# Nanobody Recognition of an NTF2-Family Protein

## The starting design and how it sat

The target was a nuclear transport factor 2 family protein from Paracoccaceae, and the binder was a nanobody, a single antibody domain of 112 residues. Both the structures and the outcomes below came from computer modelling of the interface; nothing was measured in the laboratory. Residues are numbered sequentially along each chain.

Target sequence: MQYSEVIAQMKRRADCLLRGDLDNLVKEYVFPFPVDLLSTRLVVCNPEDGRAMLDLQRKSLIERGVTTLHPEVTAIDLPRTGRLRIWVDWHEMAPTQDAVRVSSAVYYCSVHGGQLKFEMINYVRLSMPEMQPQFAALALSA

Starting nanobody: EVQLVESGGGLVQAGGSLRLSCVASGIDFDDTSMAWYRQPPGNERDWVATIGRDREYYADSVKGRFTVSRDNAKNTLYLQMNSLEPEDTATYYCWDNDNYIWGQGTLVTVSS

This is the structural model for those sequences.
């Protein structure tokens, strides 16, 4: 899969998230789905909980006035056949704020039928680390 | 080397039952979150059930008919499928979250 195709998919995912098209986003995950939030690992066991986590993320972005979520793909790595890792810096564009907030994630993916399927996310930098307990509560409550 | 091998698939009439097995080798089975997926002919893989640390989760289409379980002493994940319908026809795969590995699949065909 080429760099340009990865960038296009990440842009599409950002647009889906902000407009609330969460069912399409959830279908791109493989469950159970681990999410590493800095030092804490969460396991999202089913699509309903995956949707709830995405919705919490969406609501947090909207509450902070974010209107654009821009992906900067900084690296792609192919550790083995049929799988890849994608490094993304997510830039949160909010007209009401002076500084752009950034989250940094490593996506662990497989390719099925020319499409990425996300098997794990490692967030190595959080734009809003104080929201981490709310995300954890959603995964554990399931 | 880590391997997952599914078995127990076959041809069954609607209303029948099957039990699928997924035998894991080369891993520590305890506390591993695992799932069953299925791929109907000509379609994408769909999530069926997850066995987590504390509870089991089911897709709406299988709730009340399917039960996921495991026997850690035998390194085996099970899917008990009751009241089978033609829409349950698919290749069934097990998925191991900790090792990021799929099994080879076992075919279930439900005839009307």
């Amino acid at each position: 899969m080429q760099y340009s195709e990865v960038i296009a998919q990440m842009k599409r995912r950002a647009d889906c998230l902000l407009r609330g098209d969460l069912d399409n986003l959830v279908k791109e995950y493989v469950f159970p789905f681990p999410v590493d939030l800095l030092s804490t690992r969460l396991v999202v066991c089913n699509p309903e909980d995956g949707r709830a986590m995405l919705d919490l993320q969406r609501k947090s972005l909207i509450e902070r006035g974010v209107t654009t979520l821009h992906p900067e793909v900084t690296a792609i790595d192919l550790p083995r056949t049929g799988r890849l890792r994608i490094w993304v810096d997510w830039h949160e564009m909010a007209p009401t704020q002076d500084a752009v907030r950034v989250s940094s994630a490593v996506y662990y993916c497989s390719v099925h039928g020319g499409q990425l399927k996300f098997e794990m996310i490692n967030y190595v930098r959080l734009s809003m680390p104080e929201m981490q307990p709310q995300f954890a509560a959603l995964a554990l409550s399931a | 080397e880590v391997q997952l091998v599914e078995s127990g698939g076959g041809l069954v009439q609607a209303g029948g039952s099957l039990r699928l097995s997924c035998v894991a080798s080369g891993i520590d089975f305890d506390d591993t979150s695992m799932a069953w997926y299925r791929q109907p002919p000509g379609n994408e893989r769909d999530w069926v059930a997850t066995i987590g640390r504390d509870r089991e989760y089911y897709a709406d289409s299988v709730k009340g008919r399917f039960t996921v379980s495991r026997d850690n002493a035998k390194n085996t994940l099970y899917l008990q499928m009751n009241s089978l319908e033609p829409e349950d026809t698919a290749t069934y795969y097990c998925w191991d979250n900790d090792n990021y590995i799929w099994g080879q699949g076992t075919l279930v065909t439900v005839s009307s």

In the starting model, the binder's CDR3 and framework sat against a target loop running from Val30 to Pro32. Binder Trp95 packed on target Val30, Pro32 and Glu119, and binder Tyr37 and Trp102 also met Val30. CDR2 lay over target Cys45, Asn46 and Ala142, touched by binder Tyr57. Binder Tyr100 packed on target Glu119 and Met120, while its backbone hydrogen-bonded to target Arg83. At the framework edge, binder Glu44 formed a salt bridge with target Lys117. This design was the first lead.

## CDR3 and CDR1 over the proline loop

Given Asn97→Ile, the model would have expected binding that was greatly diminished, so the starting design remained the current lead. Asn97, in CDR3, had packed on target Pro32 and Pro34. With Ile there, the model no longer settled on a reliable placement. The old contacts do not explain this, since a greasy side chain might have been expected to suit two prolines.

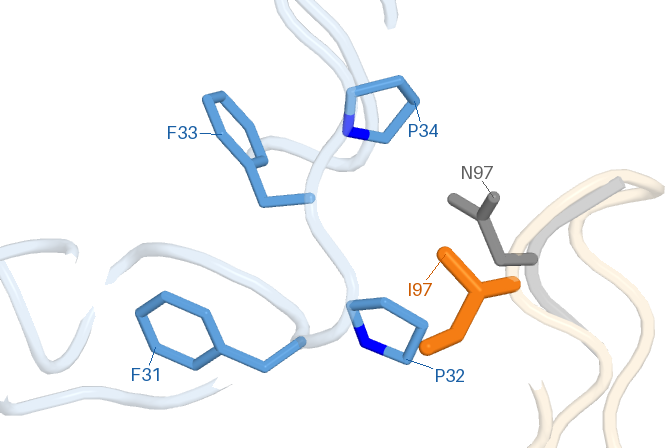
Asn97→Ile laid onto the earlier design's pose, near target Pro32 and Pro34; old side chain gray, new one orange, target residues blue. The close-ups each come from a single predicted structure, whose polar contacts are dashed; the text goes by what most predictions agree on, which may be fewer bonds.

Entry for Ser33→Asp: relative to the current lead, predicted binding deteriorated by a large margin, and the lead did not change. Ser33, in CDR1, was a small residue resting on target Pro32. The Asp variant had no dependable pose. A likely reason is that a negative charge gains nothing from a nonpolar proline.

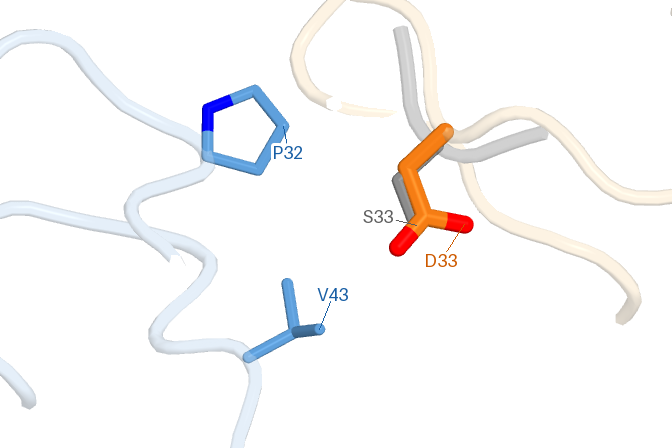
Ser33→Asp laid onto the earlier design's pose, with target Pro32 and Val43.

For the variant joining Ser33→Leu with Trp95→Ala, binding to the target probably deteriorated, again greatly, and the lead stood. Ser33 had touched target Pro32; Trp95, in CDR3, had covered target Val30, Pro32 and Glu119. Neither replacement was placed with confidence. Ala is far smaller than Trp, so lost packing may have contributed, but the two swaps were not separated.

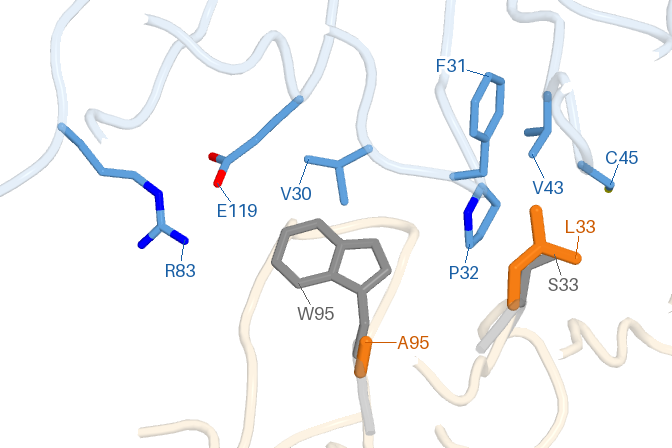
Ser33→Leu and Trp95→Ala laid onto the earlier design's pose, with target Val30, Pro32 and Glu119.

## CDR2 position 57 and its CDR3 partners

Given Tyr57→Leu together with Tyr100→Asp, the model would have expected much weaker binding, and the starting design was kept. Tyr57, in CDR2, had packed on target Cys45, Asn46 and Ala142, and its side chain had hydrogen-bonded to the backbone of Ala142. Tyr100, in CDR3, had lain against target Glu119. The interface was not confidently modelled. Leu cannot make Tyr57's hydrogen bond, and Asp would bring negative charge near Glu119; either could have mattered.

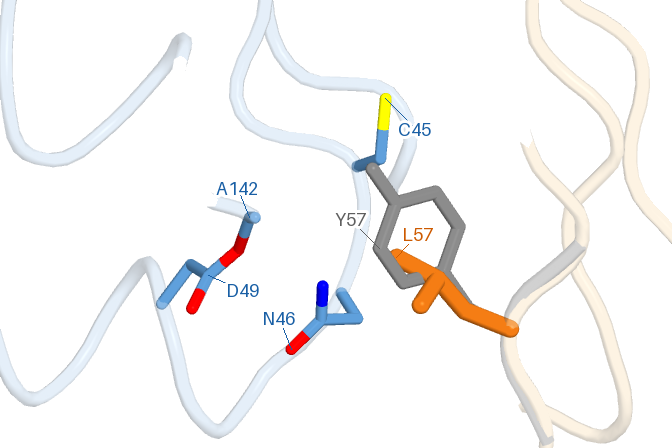
Tyr57→Leu laid onto the earlier design's pose, with target Cys45, Asn46, Asp49 and Ala142.

Entry for Tyr57→Leu with Tyr100→Glu: relative to the current lead, predicted binding again deteriorated greatly, and the lead was unchanged. The same contacts around target Ala142 and Glu119 were at stake, and again no trustworthy pose emerged. Glu is longer than Asp but carries the same charge, so repulsion from Glu119 remains a plausible factor. The share due to Leu57 is unknown.

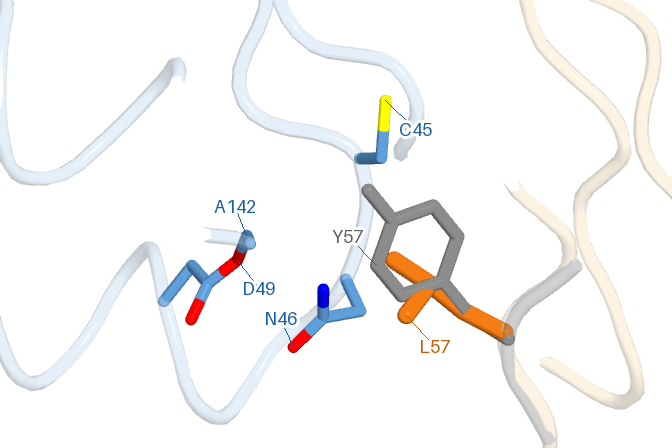
Tyr57→Leu, from the variant that also carried Tyr100→Glu, laid onto the earlier design's pose near target Cys45, Asn46 and Ala142.

For the variant combining Tyr57→Phe with Asn97→Thr, binding to the target probably improved, and it became the current lead. Phe57 still packed on target Cys45 and Asn46 but gave up the contacts with Ala142, including the hydrogen bond. Thr97 still packed on target Pro34, and its side chain now hydrogen-bonded to the backbone of Pro32. That new bond may have offset the lost one, though the pair was never split to find out.

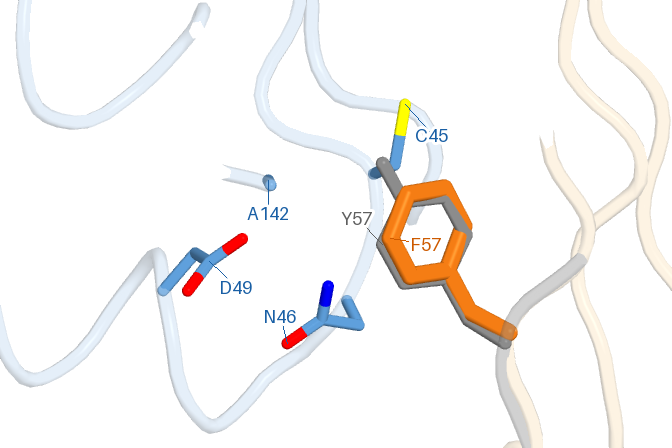
Tyr57→Phe with target Cys45, Asn46, Asp49 and Ala142.

Given Phe57→Asn, the model would have expected severely diminished binding, so the Phe57, Thr97 design stayed in the lead. Phe57 had packed on target Cys45 and Asn46; with Asn, confidence in the pose was lost. Asn is smaller and has no aromatic ring, which probably left this patch poorly covered.

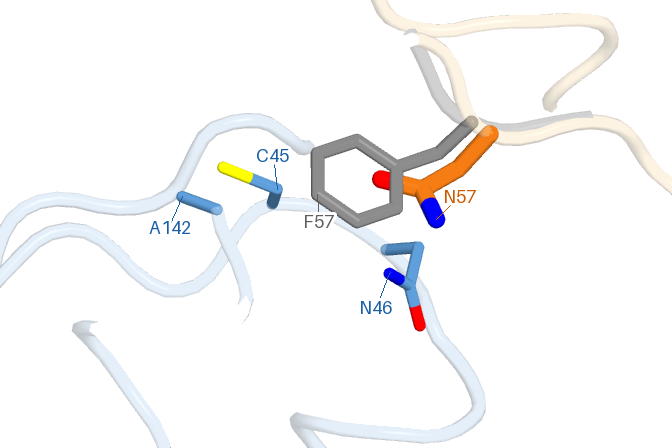
Phe57→Asn with target Cys45, Asn46 and Ala142.

## CDR3 position 100, between Arg83 and Glu119

Entry for Tyr100→Asn: relative to the current lead, predicted binding deteriorated greatly, and the lead held. Tyr100 had packed on target Glu119, with its backbone hydrogen-bonded to target Arg83. The Asn variant gave no reliable pose. Its short, polar side chain probably offered too little packing surface.

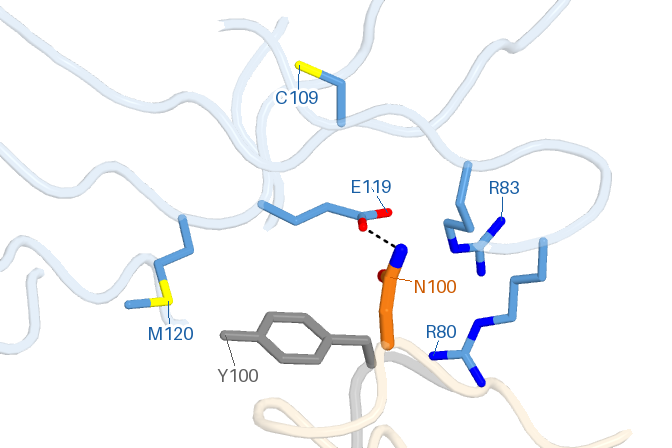
Tyr100→Asn with target Arg80, Arg83, Glu119 and Met120.

For the Tyr100→Asp variant, binding to the target probably deteriorated, also by a large margin, leaving the lead in place. The same Glu119 and Arg83 contacts were at risk, and the model could not place the interface confidently. Asp is as short as Asn and adds a negative charge, probably unwelcome beside Glu119.

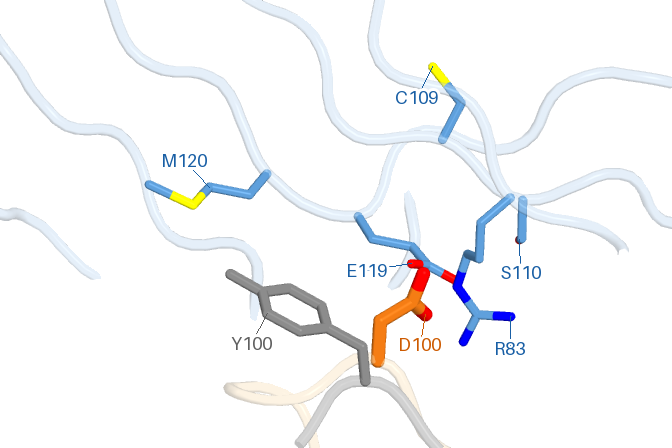
Tyr100→Asp laid onto the earlier design's pose, with target Arg83, Glu119 and Met120.

Given Tyr100→Ile, the model would have expected binding that was essentially unaltered, and the lead was retained. Ile100 still packed on target Glu119, and its backbone kept the hydrogen bond to Arg83. A bulky nonpolar side chain seems able to stand in for the aromatic ring here.

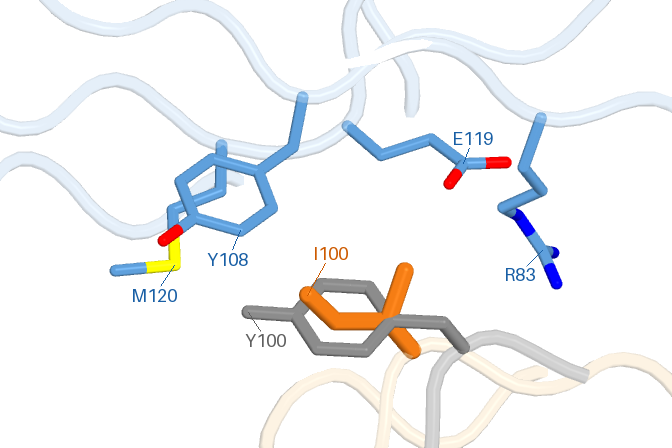
Tyr100→Ile with target Arg83, Tyr108, Glu119 and Met120.

Entry for Tyr100→Arg: relative to the current lead, predicted binding improved greatly, and this variant took over as lead. Arg100 kept the backbone hydrogen bond to target Arg83, packed on target Tyr108 and Glu119, and formed a salt bridge with Glu119. There were costs: its charge lay close to that of Arg83, and Thr97 lost its hydrogen bond to Pro32. The attraction to Glu119 probably outweighed both.

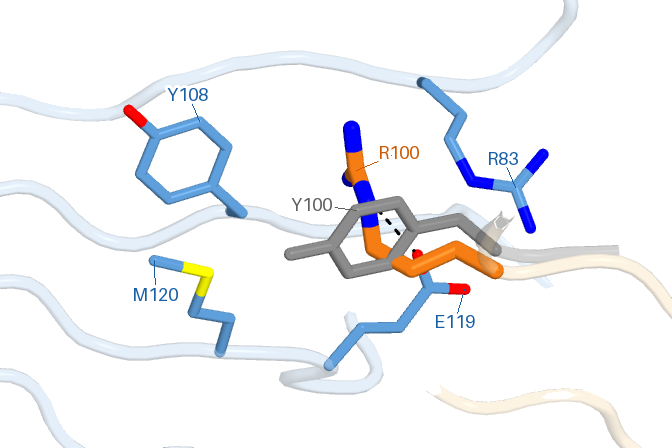
Tyr100→Arg with target Arg83, Tyr108, Glu119 and Met120.

## CDR1 and the floor of CDR2

For the Ser33→Thr variant, binding to the target probably persisted about unchanged, and the Arg100 design remained the lead. Both Ser33 and Thr33 packed on target Pro32. Thr is only slightly larger and still uncharged, which fits the small effect.

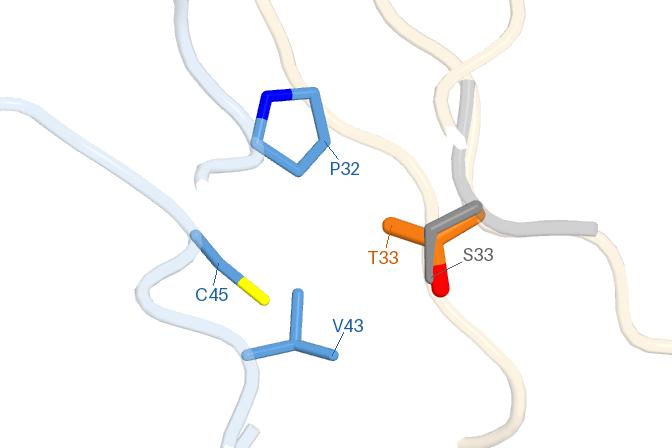
Ser33→Thr with target Pro32, Val43 and Cys45.

Given Gly52→Met, the model would have expected improved binding, and this variant became the new lead. Gly52, in CDR2, had made no steady contact with the target. Met52 packed on target Val43, Cys45 and Leu140, and the side chain of neighbouring Arg53 gained a hydrogen bond to the backbone of Ser141. The added nonpolar surface probably helped.

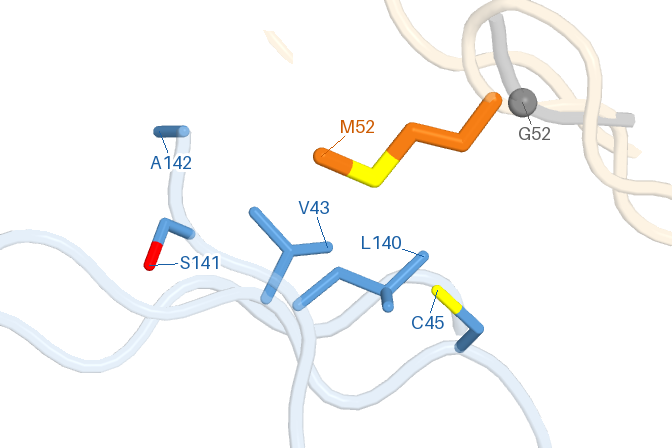
Gly52→Met with target Val43, Cys45, Leu140, Ser141 and Ala142.

## CDR2 and CDR3 at positions 55, 97 and 100

Entry for Arg55→Ile with Thr97→Pro: relative to the current lead, predicted binding deteriorated greatly, and the Met52 design kept its place. Arg55, in CDR2, had packed on target Leu140, and Thr97 on target Pro32 and Pro34. No confident arrangement survived. Pro is rigid and may have disturbed the CDR3 loop, but the swaps were made together, so the blame cannot be assigned.

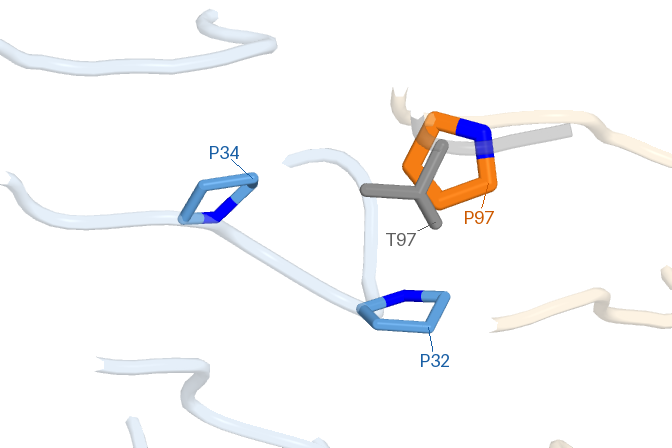
Thr97→Pro laid onto the earlier design's pose, with target Pro32 and Pro34.

For the Arg100→Tyr variant, binding to the target probably deteriorated, plainly though not drastically, and the lead stayed. Arg100 had packed on target Tyr108 and bridged to Glu119. Tyr100 packed on Glu119 and Met120 without the salt bridge, while Thr97 regained its hydrogen bond to Pro32. Losing the charge pairing probably cost more than that bond returned.

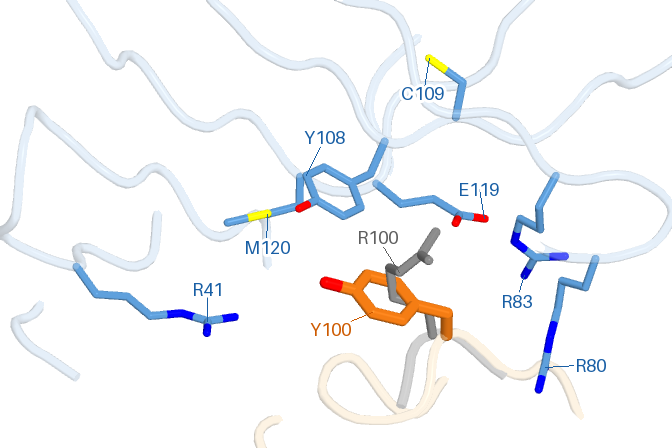
Arg100→Tyr with target Arg80, Arg83, Tyr108, Glu119 and Met120.

## The final design and what this target wants

The overall best was the design carrying Met52, Phe57, Thr97 and Arg100, with a large predicted gain over the start.

Final nanobody: EVQLVESGGGLVQAGGSLRLSCVASGIDFDDTSMAWYRQPPGNERDWVATIMRDREFYADSVKGRFTVSRDNAKNTLYLQMNSLEPEDTATYYCWDTDNRIWGQGTLVTVSS

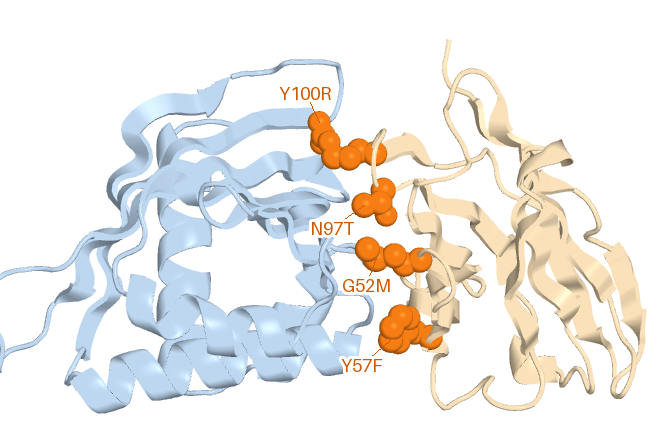
The whole final complex, target pale blue and binder pale orange, with side chains that differ from the start as orange spheres.

The predictions favored a mostly nonpolar interface with one well-placed positive charge. Position 100 gave the clearest lesson: Arg, able to pair with target Glu119, did best; Tyr and Ile were serviceable; Asn and Asp failed. Glu also failed, but only alongside Leu57.

In CDR2, position 52 rewarded a nonpolar side chain reaching target Val43, Cys45 and Leu140. Position 57 favored an aromatic ring over target Cys45 and Asn46. Asn was unsuitable there, while Leu was tried only beside an acidic residue at position 100.

Against target Pro32, position 33 accepted small Ser or Thr but not Asp. Position 97 worked with Asn or Thr and not with Ile; doubt remains over Pro, tested only with Arg55→Ile. Trp95 spanned target Val30 and Glu119 in the final model and is best kept, although its loss was never tested alone. Above all, the predictions advised against acidic side chains near Glu119 and short polar ones where packing is needed.